Substitutions at a nanobody interface with a Myxococcus TonB C-terminal domain

The surface that the binder covered in the models lay mainly on helices of a TonB C-terminal domain-containing protein from Myxococcus, and extended onto a short stretch of strand. It mixed charged and polar side chains with tryptophan and cysteine. All structures and outcomes came from a predictive model, and none was confirmed by experiment.

The target sequence was: MPRTAALLLLLSTLACHHSPDHSRPPRGQDRLTRLLEGPLDADSIRAVIQENREEIRQCYWWVWGTRPLRYGKTTIRFVIAADGYVSEAKVEKTTLYESEMEDCIVGQVRTWRFPKPSTKLGKVVVSYPFIFKQPS

The starting binder, a nanobody of 118 residues, was: QVQLVQSGGGLVQAGGSLRLSCAASVRNFGLFGMGWYRQAPGKQRELVADIRLFGGTNYADSGKGRFTISRDNAKNTVYLQMNRLKPEDTAVYYCHAIAGSYSGDDAWGQGTQVTVSS

In silico complex, binder last:
Amino acid sequence: MPRTAALLLLLSTLACHHSPDHSRPPRGQDRLTRLLEGPLDADSIRAVIQENREEIRQCYWWVWGTRPLRYGKTTIRFVIAADGYVSEAKVEKTTLYESEMEDCIVGQVRTWRFPKPSTKLGKVVVSYPFIFKQPS
Amino acid sequence: QVQLVQSGGGLVQAGGSLRLSCAASVRNFGLFGMGWYRQAPGKQRELVADIRLFGGTNYADSGKGRFTISRDNAKNTVYLQMNRLKPEDTAVYYCHAIAGSYSGDDAWGQGTQVTVSS
């Protein structure tokens, strides 16, 4: 079996569907609005997270802006409710061990909207690793 | 533990305005998502507005266009400006802070009554 349901609850389809015919609009708001009108699947989950990546980067730089940089991974487990809002979020695993930054990330995730799950799926549980690497 | 202290409610005539304030006793206030909820008698508590850590906002349909949420991170305070108030806005309004994994439960203010007379 592939790796855990973490990021991968839906990820096997994400890697297979990176079609270049999906051009991004010039403004993230317009693209996010279109994403929210579509189906909830692995691609749309990753796209919503990508559209909100600046909020996550701000968590990192706000906490670390005056301190030595740390690199690693924090895996957030969150639940997409039937209305598309996040009903729960928490740190599942971490190699950063930085509670302020990780609470910032959880707080951002709890404000996000996703496409509504199908009536067949109901709630959807996602585990997503946010990775902070030294720039190459 | 985050403590939230609210102010600014009261009685106002329809068409009037009120500004609610909520002061937080927390380090790193800017790392918390904040929101306002309301509960009318006999109804469930409902979201009015929330504001993300870096300024993004979300509004419930009932107050969209009339209500504005804002935050002042230097004062550890979140505000709800309510304009063109209607009798159906009458409720107890609660400030809300979103807990992270390490912060325990979400925090709630004590509630403030807003009453809009016709």

Residues were numbered sequentially along each chain, without an antibody numbering scheme. A script chose substitutions in the binding loops (CDR1, CDR2 and CDR3), and each design was built on and compared with the best so far, the incumbent. The starting nanobody could not be placed on the target with confidence.

The first design, S101R with S103G, was predicted to perform worse against the target than the incumbent. It exchanged two CDR3 serines for a long cationic residue and a flexible glycine. Neither binder had a reliable pose, so contacts could not explain the decline.

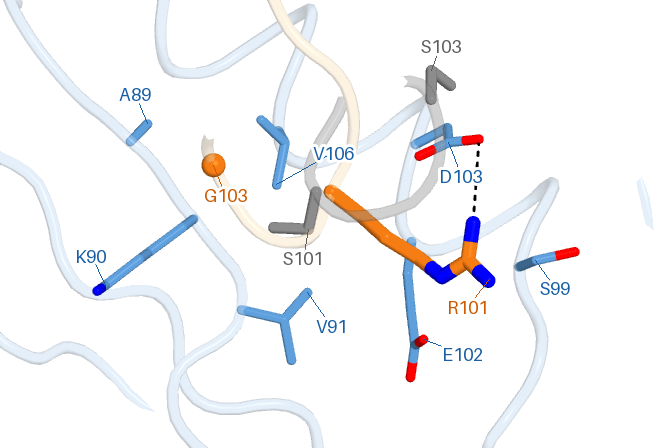
S101R and S103G near target Lys90, Val91 and Asp103, with old side chains in gray, new ones in orange and target residues in blue. Only one of the repeated predictions is pictured each time, with dashes for its possible hydrogen bonds; the text goes by what most predictions agree on, which may be fewer bonds.

When G30P, L31E, F54L and D106E were made together, predicted binding went down. These substitutions stiffened CDR1 and added a charge to it, removed an aromatic ring from CDR2 and lengthened an acid in CDR3. The placement remained uncertain, and the starting sequence was retained.

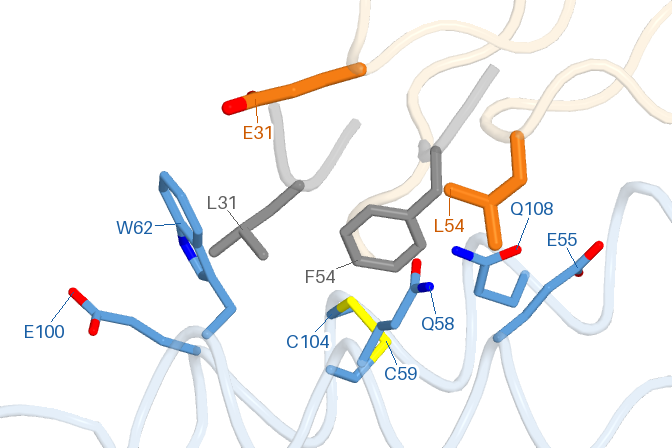
F54L and L31E near target Gln58, Trp62, Glu100 and Cys104.

R52K, in CDR2, was predicted to strengthen binding and was carried forward. A defined pose emerged, in which binder Lys52 lay against target Glu55 and Thr111 and formed a salt bridge with the glutamate. Since the positive charge was conserved, the benefit probably came from the slimmer shape of lysine.

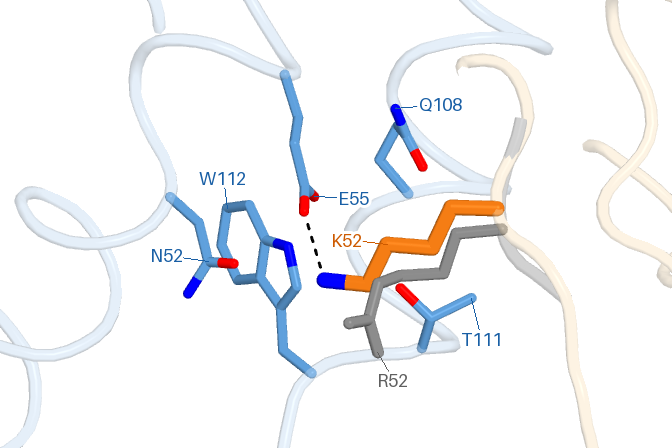
R52K near target Asn52, Glu55 and Thr111.

After G30D, L53W, F54P and S103R, the modelled binder held the target far more loosely than the incumbent did. Binder Phe54 had rested on target Gln58, Cys59, Trp62 and Cys104, with binder Leu53 also against Cys104, while binder Ser103 had hydrogen-bonded to target Asp103. No reliable pose remained. Losing the ring and enlarging its neighbour may have spoiled the fit on this largely nonpolar patch.

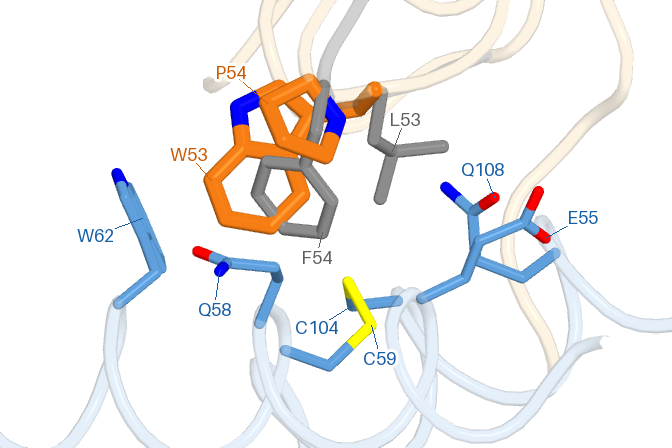
L53W and F54P near target Cys59, Trp62 and Cys104.

The design combining K52R, L53I, G100N and S101H performed far worse than the incumbent in the prediction, and lost its defined placement. It removed the lysine that had paired with target Glu55, along with a serine that had bonded to the backbone of target Val91. The return to Arg52 was a plausible cause, although branching at position 53 or added bulk in CDR3 could have contributed.

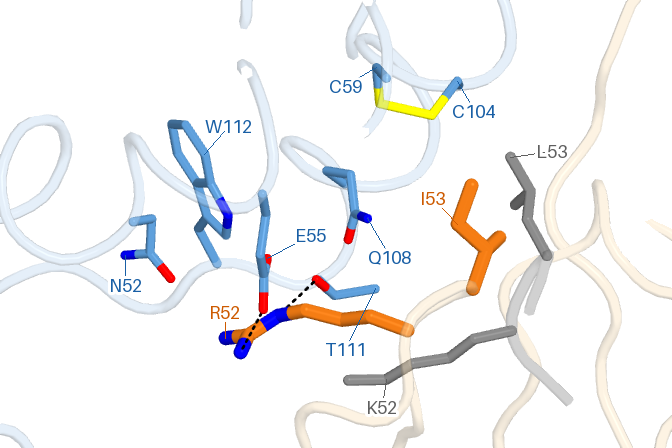
K52R and L53I near target Glu55, Cys104 and Thr111.

With F54D and S101E, predicted binding fell sharply. The binder could no longer be placed reliably. Aspartate would be a poor replacement for a ring lying on target Trp62, because burying a charge is costly, and glutamate may have been too large for the serine's place beside target Lys90 and Val91.

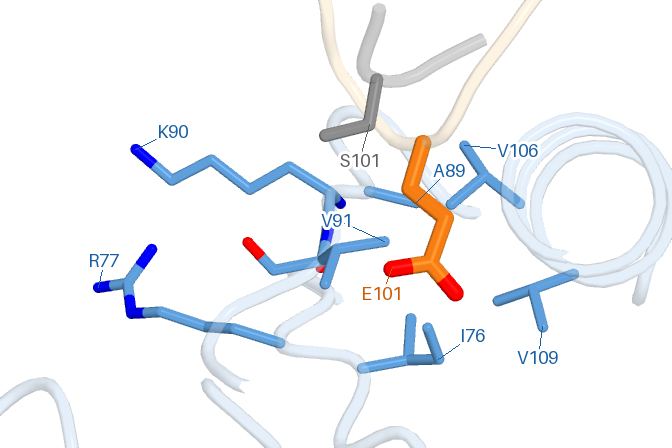
S101E laid onto the earlier design's pose, near target Ala89, Lys90 and Val91.

G30Q with Y102K was predicted to strengthen binding greatly, and this design became the incumbent. Binder Gln30 packed against target Trp62, which glycine had only grazed. Binder Lys102 formed a salt bridge with target Asp103, replacing the tyrosine's contacts with target Val91, Ser99, Glu102 and Asp103. Elsewhere, binder Leu53 reached target Gly107, while CDR1 released target Glu100 and binder Ser101 lost its bond to target Val91. Neither substitution could be credited alone.

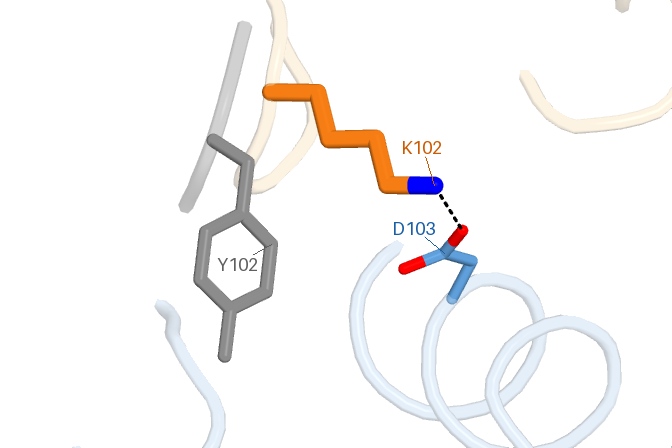
Y102K beside target Asp103, with the old binder laid onto the new pose.

After D106Y, the binder was expected to hold on far more loosely than the incumbent. Asp106, in CDR3, had formed a salt bridge with target Arg110, and with tyrosine there the pose became uncertain. This single substitution suggested that the charge pair anchored the loop in a way that a bulky neutral ring could not.

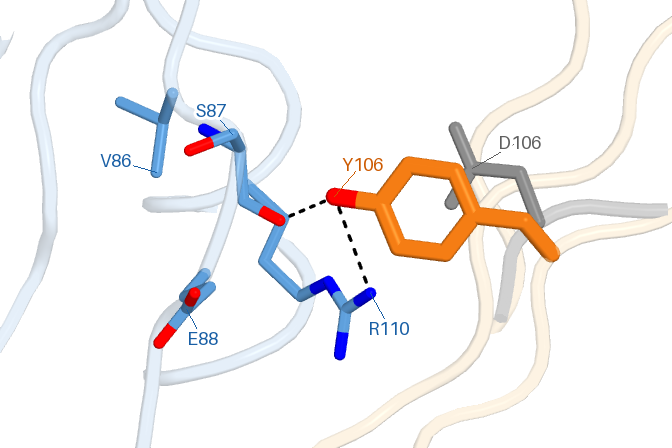
D106Y near target Ser87, Glu88 and Arg110.

The design carrying L53Q, G56K, K102Y and S103P was predicted to outperform the incumbent, and replaced it. Where leucine had only packed, binder Gln53 hydrogen-bonded to target Gln108 and the backbone of target Cys104. Binder Lys56 merely brushed target Glu51 and Glu55. In CDR3, the restored Tyr102 lay on target Glu88 and Lys90 and bonded to the latter, Pro103 met target Ser87, and the loop backbone gained bonds to target Ala89 and Arg110. These gains apparently outweighed the loss of the salt bridges made by binder Lys52 and Lys102.

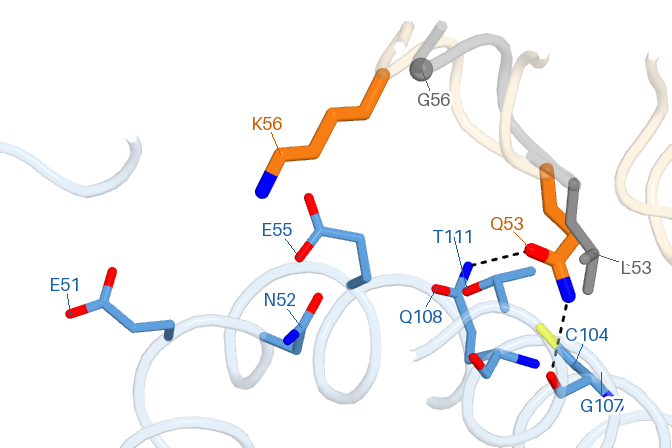
L53Q and G56K near target Glu51, Glu55, Cys104 and Gln108.

When N28R, F54Y, G100K and D106I were introduced, computed binding dropped steeply. No dependable pose was found. Isoleucine could not preserve the salt bridge with target Arg110, and the added lysine may have repelled that arginine. The binder's hydrogen bond to target Glu100 and its ring on target Trp62 were also affected, so the cause was not isolated.

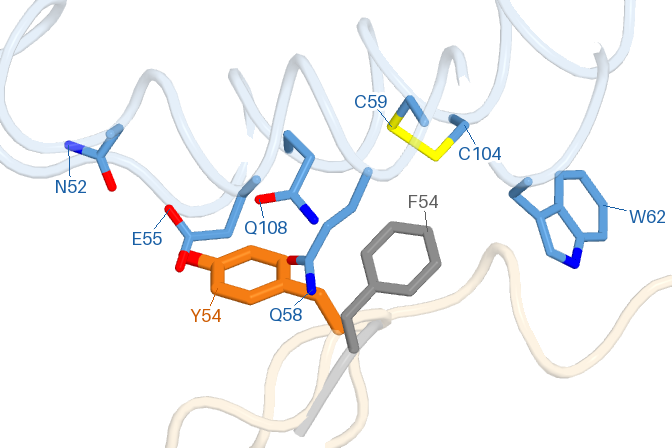
F54Y laid onto the earlier design's pose, near target Gln58, Cys59, Trp62 and Cys104.

Together, L31F, Q53M, Y102L and D106S were predicted to weaken binding greatly. The placement was again uncertain. Methionine and leucine lacked the polar groups that had bonded to target Gln108 and Lys90, and phenylalanine added bulk beside target Trp62. Serine also removed the charge facing target Arg110, a likely contributor given the result of D106Y.

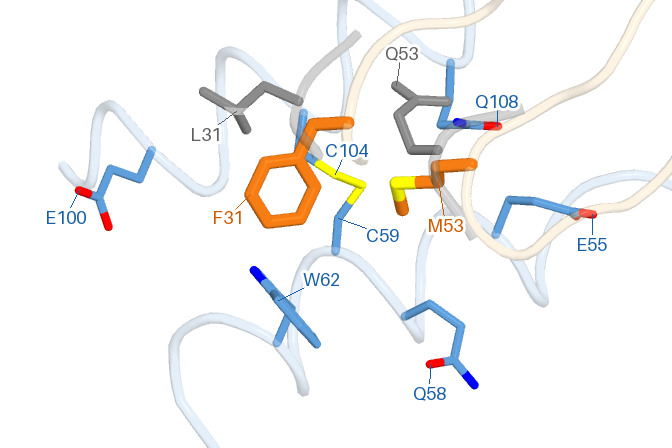
Q53M and L31F near target Trp62, Cys104 and Gln108.

After N28T, L31V, G100F and S101L, the modelled grip was far looser than the incumbent's. The pose shifted, and binder Thr28 and Val31 lost the contacts their predecessors had made with target Glu100, Trp62 and Cys104. Binder Phe100 only grazed target Arg110, to which glycine had bonded, and binder Leu101 lay on target Asp103 and Val106 instead of pairing with target Ala89. Larger side chains may have kept the CDR3 backbone from its partners.

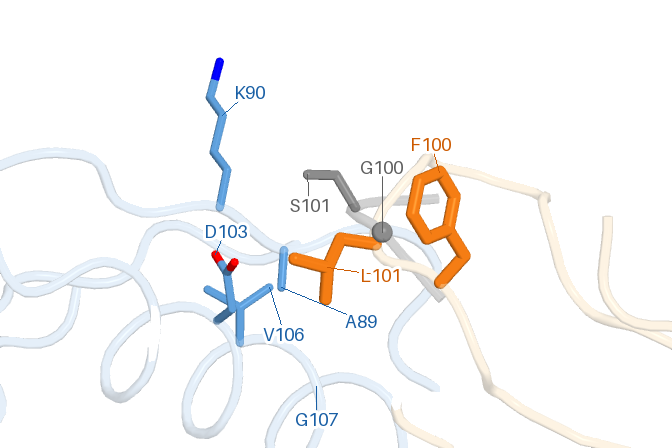
S101L and G100F near target Ala89, Lys90, Asp103 and Val106.

The A99D and P103S design performed far worse than the incumbent in the model. Binder Asp99 kept the backbone bond to target Arg110, but binder Ser103 lost the proline's contact with target Ser87. As the pose moved, binder Gly104 bonded to that arginine in place of Gly100, and the backbone pairing with target Ala89 broke. Either the new charge or a more flexible loop could have been responsible.

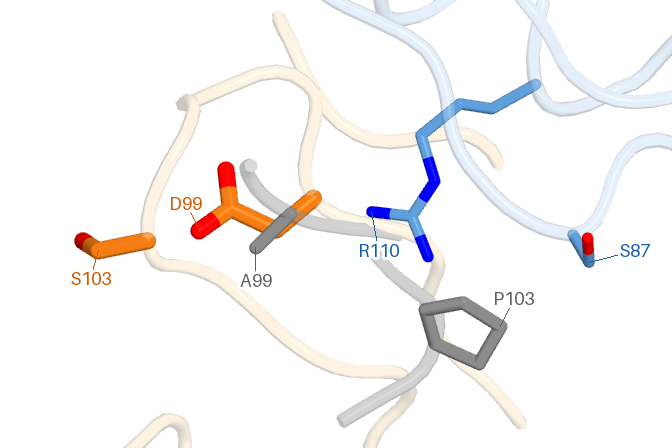
A99D and P103S near target Ser87 and Arg110.

With N28I, Q30N, K56R and Y102D, predicted binding stayed about level, and the incumbent was kept. In a shifted pose, binder positions 28, 30 and 31 gave up their contacts, and binder Asp102 retained only the backbone bond to target Arg110. In apparent compensation, binder Arg56 bonded to target Asn52 and formed a salt bridge with target Glu55, while binder Phe32 settled on target Cys104 and Gly107.

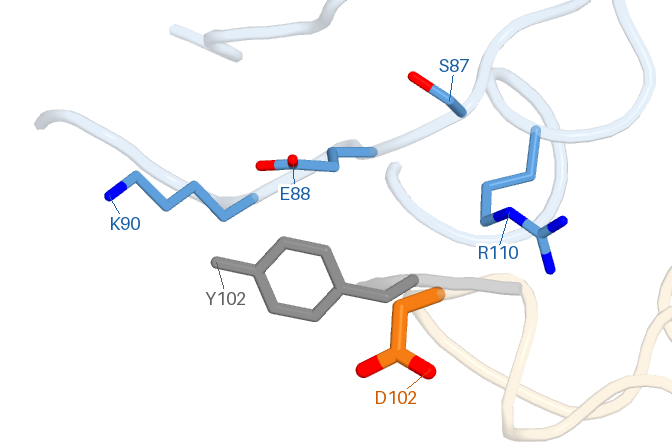
Y102D near target Glu88, Lys90 and Arg110.

The combination of L31M, Q53D, A99K and P103E was predicted to weaken binding severely. It gave no trustworthy pose. The shorter, charged aspartate may have failed to reproduce the glutamine's bonds to target Cys104 and Gln108, while glutamate replaced the proline ring that had rested on target Ser87.

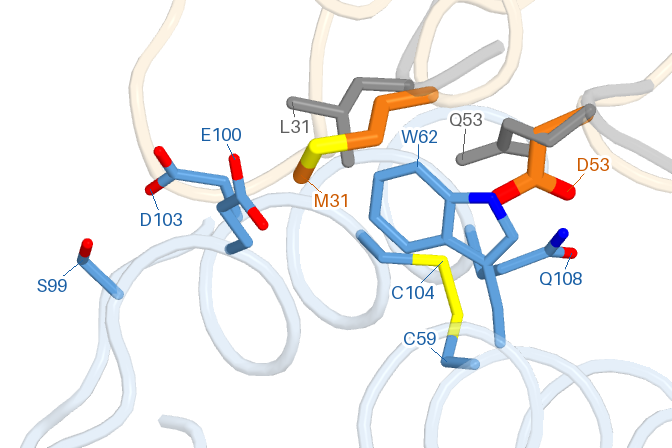
L31M and Q53D laid onto the earlier design's pose, near target Trp62, Cys104 and Gln108.

After A99K and S101T, the binder was predicted to hold on about as tightly as the incumbent, which stayed in place. Both positions kept their backbone bonds, to target Arg110 and Ala89 respectively, which probably explained the tolerance. Binder Thr101 touched target Glu88 and binder Lys52 gained a bond to target Thr111, while binder Tyr102 lost its bond to target Lys90. A99K alone was therefore unlikely to explain the preceding result.

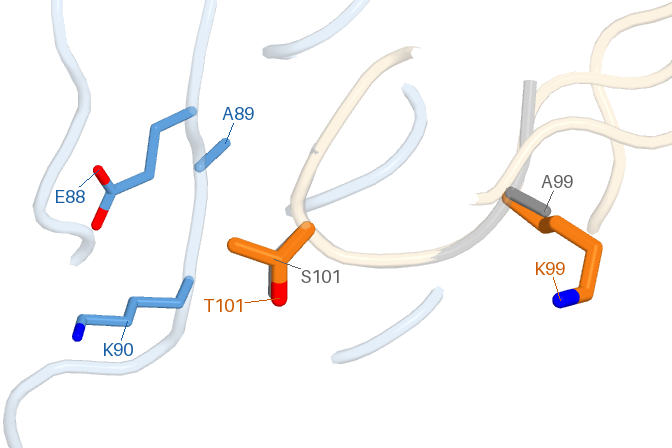
S101T and A99K near target Glu88, Ala89 and Lys90.

The K52N and Q53F design was predicted to perform far worse than the incumbent. It had no reliable placement. Asparagine may have been too short to reach target Asn52, to which the lysine had bonded, and phenylalanine could not supply the glutamine's side-chain hydrogen bonds.

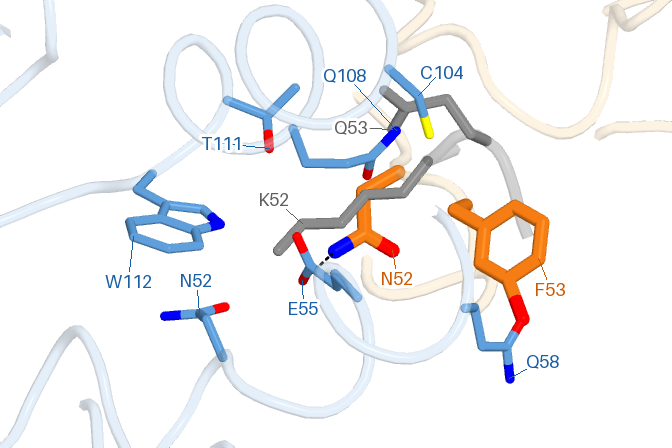
K52N and Q53F near target Asn52, Cys104 and Gln108.

The best design overall was the ninth, which differed from the start by G30Q, R52K, L53Q, G56K and S103P. It had a confidently modelled interface and was predicted to bind far better than the starting nanobody.

Its sequence was: QVQLVQSGGGLVQAGGSLRLSCAASVRNFQLFGMGWYRQAPGKQRELVADIKQFGKTNYADSGKGRFTISRDNAKNTVYLQMNRLKPEDTAVYYCHAIAGSYPGDDAWGQGTQVTVSS

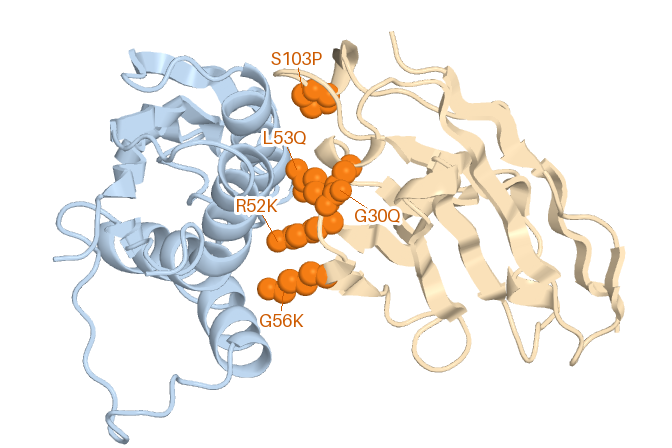
The whole final complex, with the target in pale blue, the binder in pale orange and side chains that differ from the start as orange spheres.

The predictions most clearly favored lysine at binder position 52 and aspartate at 106, facing target Arg110, as each was tested by a single substitution. Evidence elsewhere came from combined substitutions and was less certain. The patch around target Trp62 and Cys104 appeared to suit a nonpolar ring at binder position 54, supported by Leu31 and Gln30, with the amide of binder Gln53 bonding at its edge. In CDR3, the predictions favored a backbone able to reach target Ala89 and Arg110, with glycine at 100, serine or threonine at 101 and proline at 103, whereas positions 99 and 102 accepted more varied side chains. They weighed against replacing binder Lys52, Phe54 or Asp106, placing an aromatic or acidic residue at 53, and putting large side chains at 100 or 101.